# Editing a minibinder against a bacterial GIY-YIG domain-containing protein

The target is a bacterial GIY-YIG domain-containing protein.

Target sequence: MKSKKTAANKSWVVYLLRCNDNSIYTGCTNDIEKRLIAHSKGTASKYTRAKRPVKLLKISRHMNRKEAMRLEIEIKKMPKEKKIVALG

Starting binder: QTEEEATREFFADLIEVLLEKYSLKTSMKIFEQHMDDNADYVDPKLRRSLIRYARRKAREKAQ

Predicted complex (target, then binder):
Amino acid sequence: MKSKKTAANKSWVVYLLRCNDNSIYTGCTNDIEKRLIAHSKGTASKYTRAKRPVKLLKISRHMNRKEAMRLEIEIKKMPKEKKIVALG
Amino acid sequence: QTEEEATREFFADLIEVLLEKYSLKTSMKIFEQHMDDNADYVDPKLRRSLIRYARRKAREKAQ
């Protein structure tokens, strides 16, 4: 007896991390707290593991999973200075 | 839901999203890059399974 569809399909966010070499990592997740812990532990991404410590720069508005994936892909290709503005 | 099931669902949506916008070749390149970025979570057997799935989906779209 559980709602199988909810408007809360908008549980996903796109986020930016500042790495210790000043590069910006872009990712998406439906659990930002868990994902940030994983980045700090070095188990989230080989990119950020090699460049710890990392700092959260910005989190997007909530959206559904496919919307977040599309935005992440677009932002990854942008110059660093445009990424923060593009996240909204 | 298991971690493997969640991973499979994520990558199934990813290839679908990629094929909306990119050619088969480009979509597979980006798909594999995402798995490489997350290699610690995707063991070799799961990786092969996901690649086979993605290629199948891409062939279905290509006609």

All structures and binding effects here are predictions from modelled interfaces, not measurements.

## Step 1: F10E and L14Y

Binder F10 rests against target W12, C28 and M69, and binder L14 also touches M69. Under these edits, predicted affinity drops sharply. No reliable pose emerges. Putting a charge and a bulky ring on a hydrophobic patch is probably costly, though their effects can't be separated.

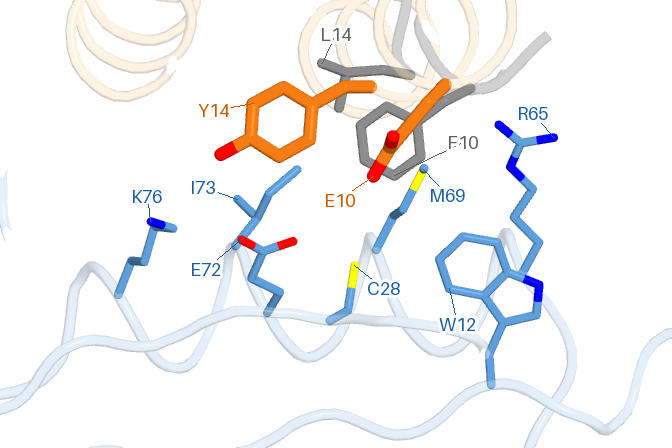
F10E and L14Y near target W12, C28 and M69, with old side chains gray, new ones orange and target residues blue. Each close-up shows one of several predicted models, with close polar atoms joined by dashes; only those that persist from model to model count as bonds in the text.

## Step 2: E16Y and N38M

Binder E16 forms a salt bridge with target K66, while loop residue N38 grazes target R35 and A44. The pair is predicted to be unfavorable for binding. Y16 only brushes K66 and M38 adds nothing, so the lost charge pair is the likelier cause.

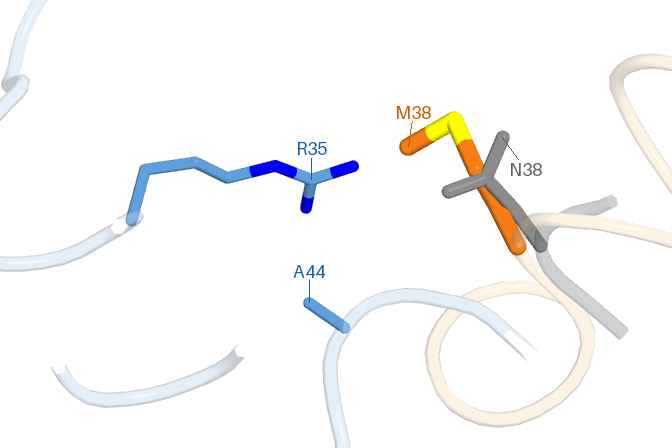
N38M beside target R35 and A44.

## Step 3: F10L

This time only F10, the binder's contact with target W12, C28 and M69, changes. The variant shows a large predicted loss in affinity and has no dependable pose. Leucine is still hydrophobic, which suggests the patch needs the size or flat shape of the ring.

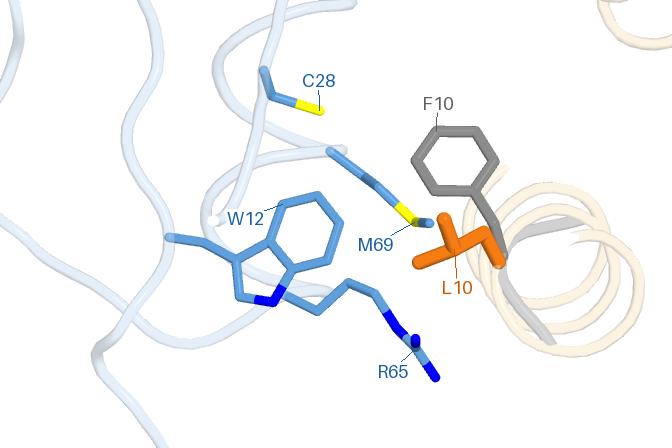
F10L, overlaid on the earlier pose, with target W12, C28, R65 and M69.

## Step 4: Q33E and N38H

Q33, in the binder's second helix, has no stable target contact, and N38 only skims target R35 and A44. My expectation is that this pair strengthens binding, and it becomes the working design.

E33 still contacts nothing. H38 packs against target G27, E72 and K76, hydrogen bonds to the last two, and makes a backbone hydrogen bond to R35. A ring that can both donate and accept hydrogen bonds plausibly suits this polar spot, but neither edit is tested alone.

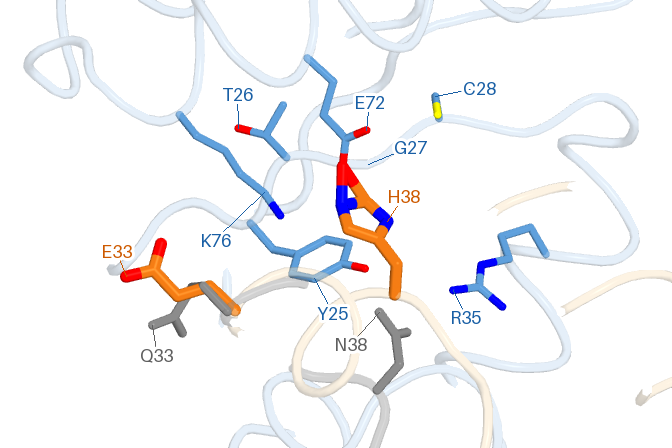
N38H and Q33E, with target G27, R35, E72 and K76.

## Step 5: P44A

Binder P44 sits in the third helix without a lasting target contact. Relative to the working design, P44A gives a better predicted binder, so it is kept.

The alanine makes no contact either, but other binder residues adjust. H34 now packs against target E72, and D37 gains a backbone hydrogen bond to target R35 in place of one to S45, while moving near the like-charged E72. H38 loses its bond to E72, and V17 leaves target M69. Removing the rigid proline may let the preceding loop settle differently.

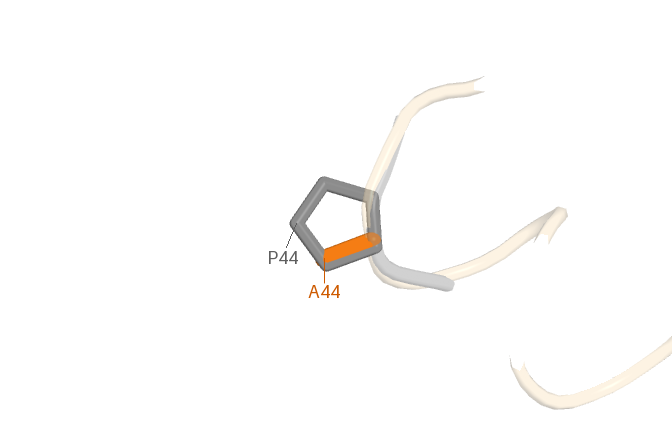
P44A, with no target residue close enough to draw.

## Step 6: Q1M and L14Q

Binder Q1 grazes target K4, and L14 lies against target M69. These edits greatly weaken the modelled association, leaving no trustworthy pose. I suspect the polar glutamine facing methionine, although L14 is never changed on its own.

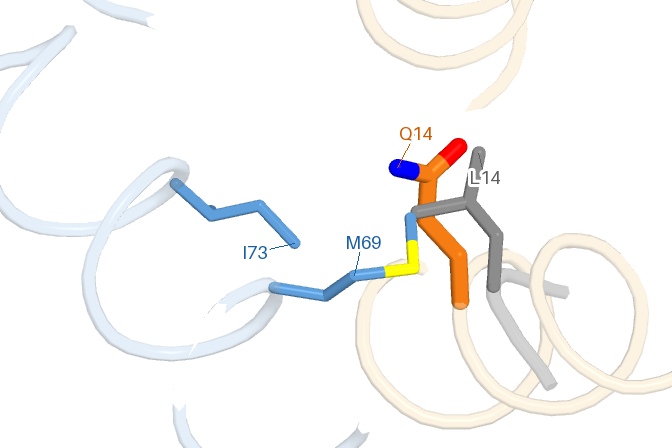
L14Q near target M69 and I73.

## Step 7: A6F and E20L

Binder A6 just reaches target M1, and E20 pairs with target R70. Under these edits, computed affinity falls steeply. The binder docks differently, with F6 against target K66, M69 and R70 and L20 out of contact. The new ring may compete for surface that the first helix already uses, just as a salt bridge holding that helix disappears.

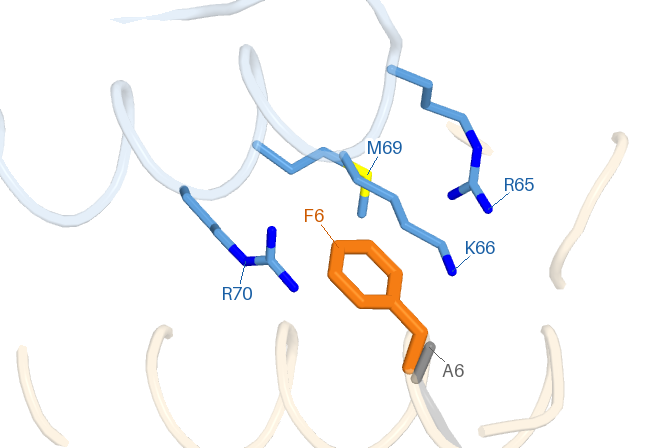
A6F with target R65, K66, M69 and R70.

## Step 8: S27I and K61A

Neither binder residue, S27 in the second helix or K61 in the third, has a steady hold on the target. The pair is predicted to be favorable for binding and joins the working design.

Both positions stay out of contact. Along the binder's first helix, E16 gains packing against target K66 and V17 regains M69, while L18 lets go of I73. The effect looks indirect, and the contacts don't reveal its cause.

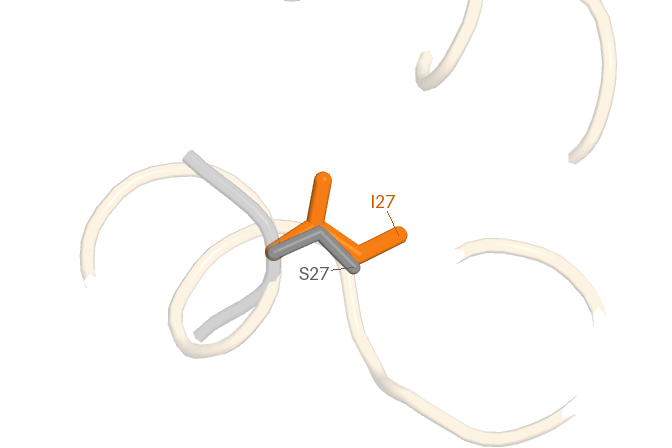
S27I, with no target residue near enough to show.

## Step 9: A6F and D13P

Binder A6 now sits against target S3. D13 forms a salt bridge with target R65 and touches K66 and M69. This variant shows a large computed loss in affinity.

The pose shifts, and F6 only grazes target R35. P13 touches the same residues as D13 without the charge pair, while binder F10, L14 and H34 lose packing against target R65, M69 and E72, respectively. A mid-helix proline probably distorts the binding face, though F6 may contribute.

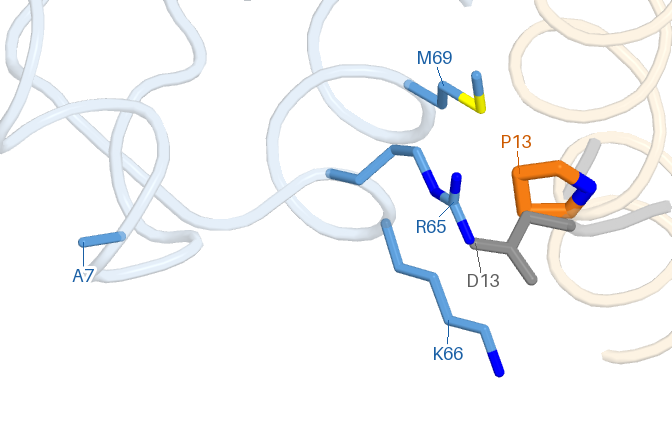
D13P facing target R65, K66 and M69.

## Step 10: F10I and D37N

Binder F10 now contacts target M1, W12, C28, R65 and M69. D37, in the second helix, packs against target Y25, hydrogen bonds to R35 and S45, and forms a salt bridge with K76, close to E72. My expectation is that these edits weaken binding severely.

I10 reaches only W12 and R65. N37 keeps the packing and hydrogen bonds but loses the salt bridge. Both changes plausibly hurt, and the first echoes F10L.

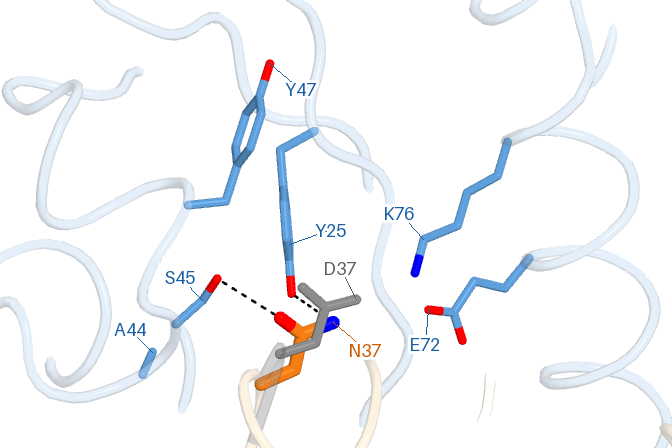
D37N among target Y25, S45, E72 and K76.

## Step 11: Q1W and A6H

Binder Q1 hydrogen bonds to target S3, which A6 also touches. Compared with the working design, this is a much poorer predicted binder. Neither new ring finds a stable contact, and binder H38 loses its hydrogen bond to target R35. The larger residues may fit badly against the target's N-terminus.

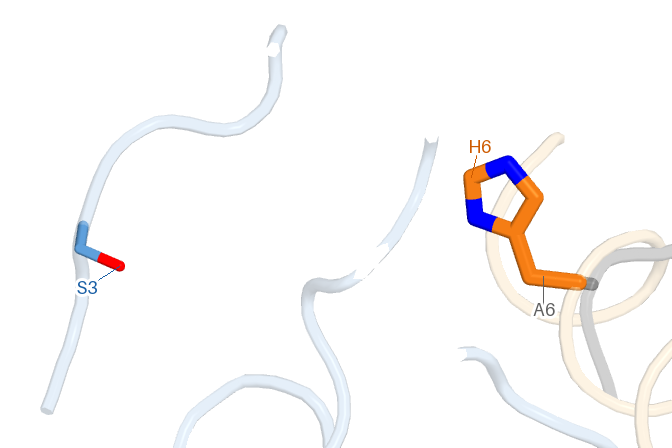
A6H beside target S3.

## Step 12: F11M

Binder F11, in the first helix, lies against target M1. The edit strongly weakens the predicted association. The methionine loses that contact, and binder D36 loses its backbone hydrogen bond, packing and salt bridge with target K46. Such a distant effect suggests that F11 also helps position the binder's helices.

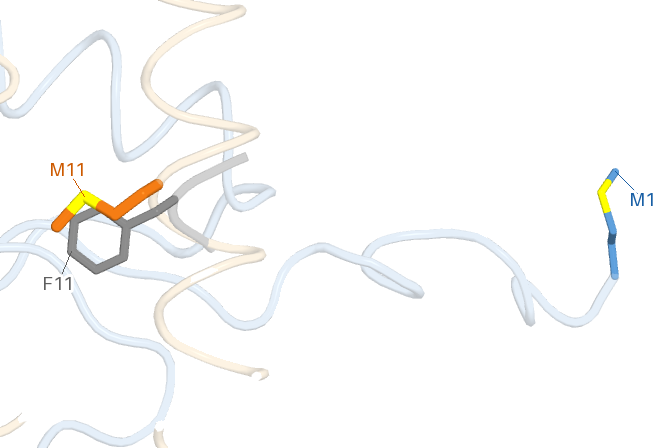
F11M next to target M1.

## Step 13: A6E

The edit replaces the binder alanine that touches target S3. Under A6E, predicted affinity holds about steady, and the working design keeps alanine. E6 only brushes target K2, with no salt bridge. The position evidently tolerates a longer, flexible side chain without benefiting from it.

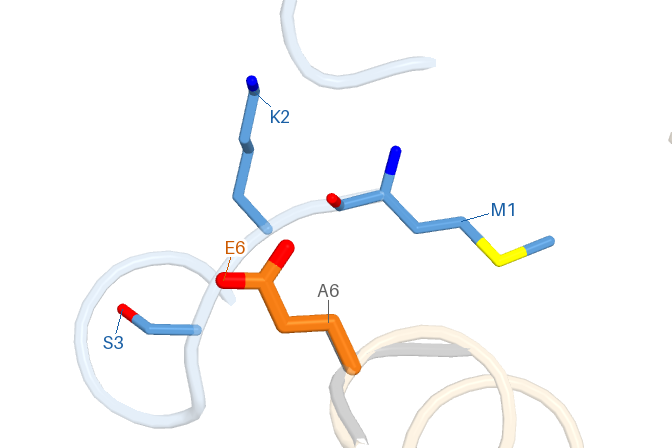
A6E near target M1, K2 and S3.

## Step 14: T7Y

Binder T7 is another first-helix contact with target M1. T7Y is predicted to be very unfavorable for binding. The tyrosine holds no steady contact, binder F10 leaves target R65, and binder A39 loses its backbone hydrogen bond to target A44. A new salt bridge from binder D40 to target R49 doesn't compensate. The ring is probably too large here.

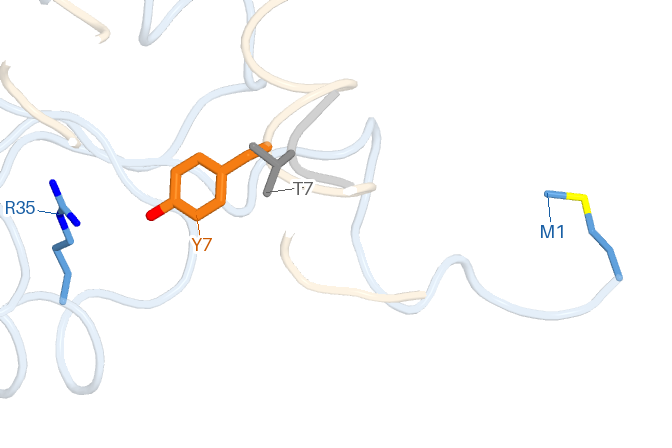
T7Y with target M1 and R35.

## Step 15: T7H and D37N

These edits replace binder T7, against target M1, and D37, the partner of target K76. The variant shows a predicted loss in affinity.

H7 loses M1, as tyrosine did, and binder H34 leaves target E72. N37 adds a backbone hydrogen bond to target Y25 but again lacks the salt bridge. The drop is smaller than in step 10, which points to F10I as a substantial cost there.

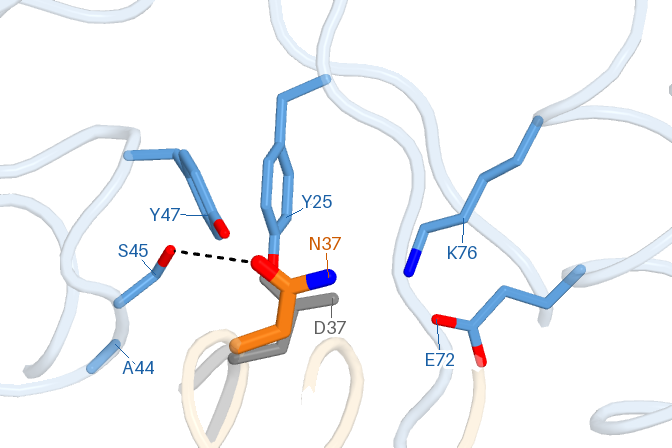
D37N with target Y25, S45, E72 and K76.

## Step 16: D37T

Here binder D37 changes alone, testing its contacts with target Y25, R35, S45 and K76. My expectation is that D37T weakens binding greatly.

Threonine keeps Y25 and the backbone bond to R35 but loses S45 and K76. Neighboring D36 also releases target K46, although binder L18 regains target I73. Besides removing the charge, the branched side chain may disturb the helix.

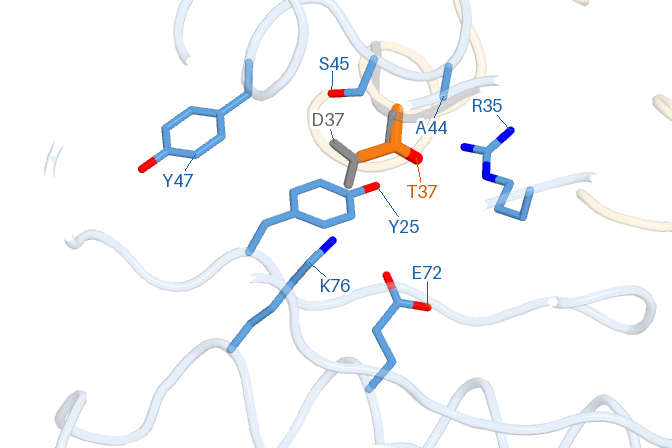
D37T among target Y25, R35, S45 and K76.

## Step 17: E3F and F11Y

Binder E3 has no consistent target contact, while F11 touches target M1. Relative to the working design, the pair makes a far poorer predicted binder.

Neither new residue holds a contact. Binder L18 and D40 pick up target I73 and R49, but H34 leaves target E72 and D36 loses its packing and backbone bond with target K46. The resemblance to F11M suggests that even an added hydroxyl is disruptive, though E3F may share responsibility.

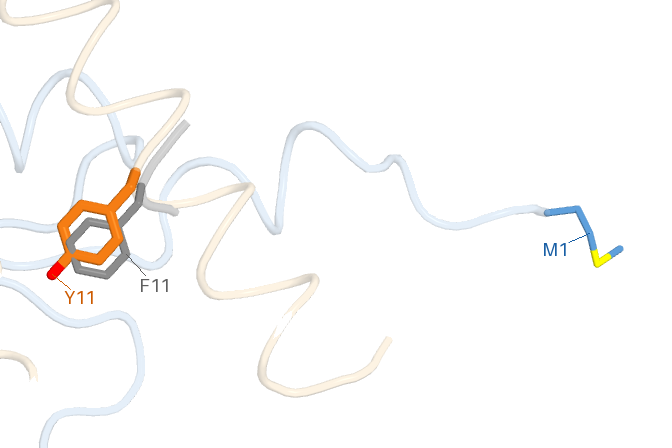
F11Y next to target M1.

## Step 18: D37A

This trims the binder side chain that reaches target Y25, S45 and K76. It weakens the modelled association, though less than threonine does. Only the backbone bond to target R35 survives. Every replacement at 37 loses the K76 salt bridge, so the charge seems valuable despite nearby E72. Alanine may cost less than threonine because it suits a helix better.

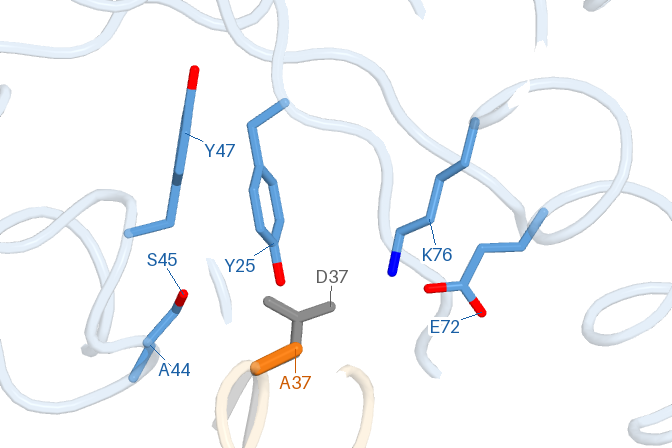
D37A near target Y25, S45 and K76.

## Step 19: E3D and D40N

Binder E3 lacks a stable contact. Loop residue D40 forms a salt bridge with target R35, shares a backbone hydrogen bond with T43, and packs against T43 and A44. Under these edits, predicted affinity goes down.

D3 remains out of contact, N40 retains only the T43 packing, and binder H38 loses its bond to R35. Neutralizing D40 probably loosens the loop, though the edit isn't isolated.

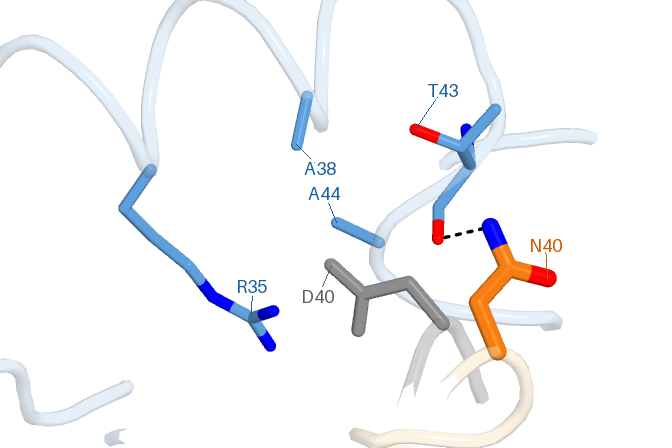
D40N with target R35, T43 and A44.

## What this target wants from a binder

The best design comes from step 8 and carries S27I, Q33E, N38H, P44A and K61A. It is predicted to bind far better than the start, with a confidently modelled interface.

Final binder: QTEEEATREFFADLIEVLLEKYSLKTIMKIFEEHMDDHADYVDAKLRRSLIRYARRKAREAAQ

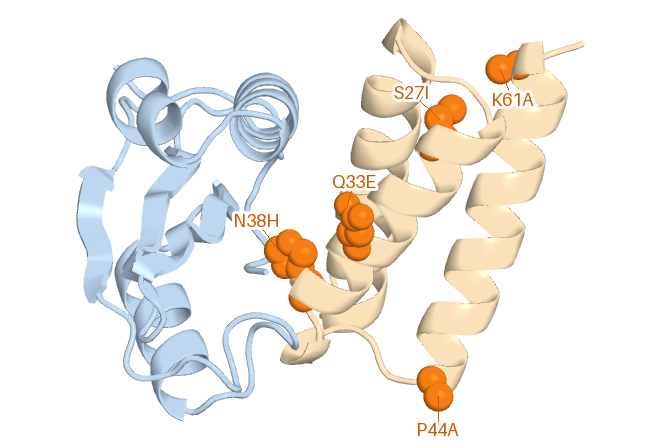
The final complex, with the target pale blue, the binder pale orange and the changed side chains as orange spheres.

On the binder's first helix, the predictions favor phenylalanine at 10 against target W12, C28 and M69, with leucine at 14 and valine at 17 alongside. They also favor phenylalanine at 11 and a small residue at 7, both against target M1. Around this core, binder D13, E16, E20 and K21 pair with target R65, K66, R70 and E74, though none is tested alone.

In the second helix and its loop, the predictions favor acids: binder D36, D37 and D40 face target K46, K76 and R35, with the firmest evidence for D37. Histidine at 38, which ends up touching target M1 and hydrogen bonding to R35, belongs to an improving pair. Away from the interface, alanine at 44 and the S27I and K61A pair also improve predicted binding.

The predictions argue against shrinking F10, making position 14 polar, placing rings at 6 or 7, putting proline in the first helix, or removing the acids that meet the target's lysines and arginines.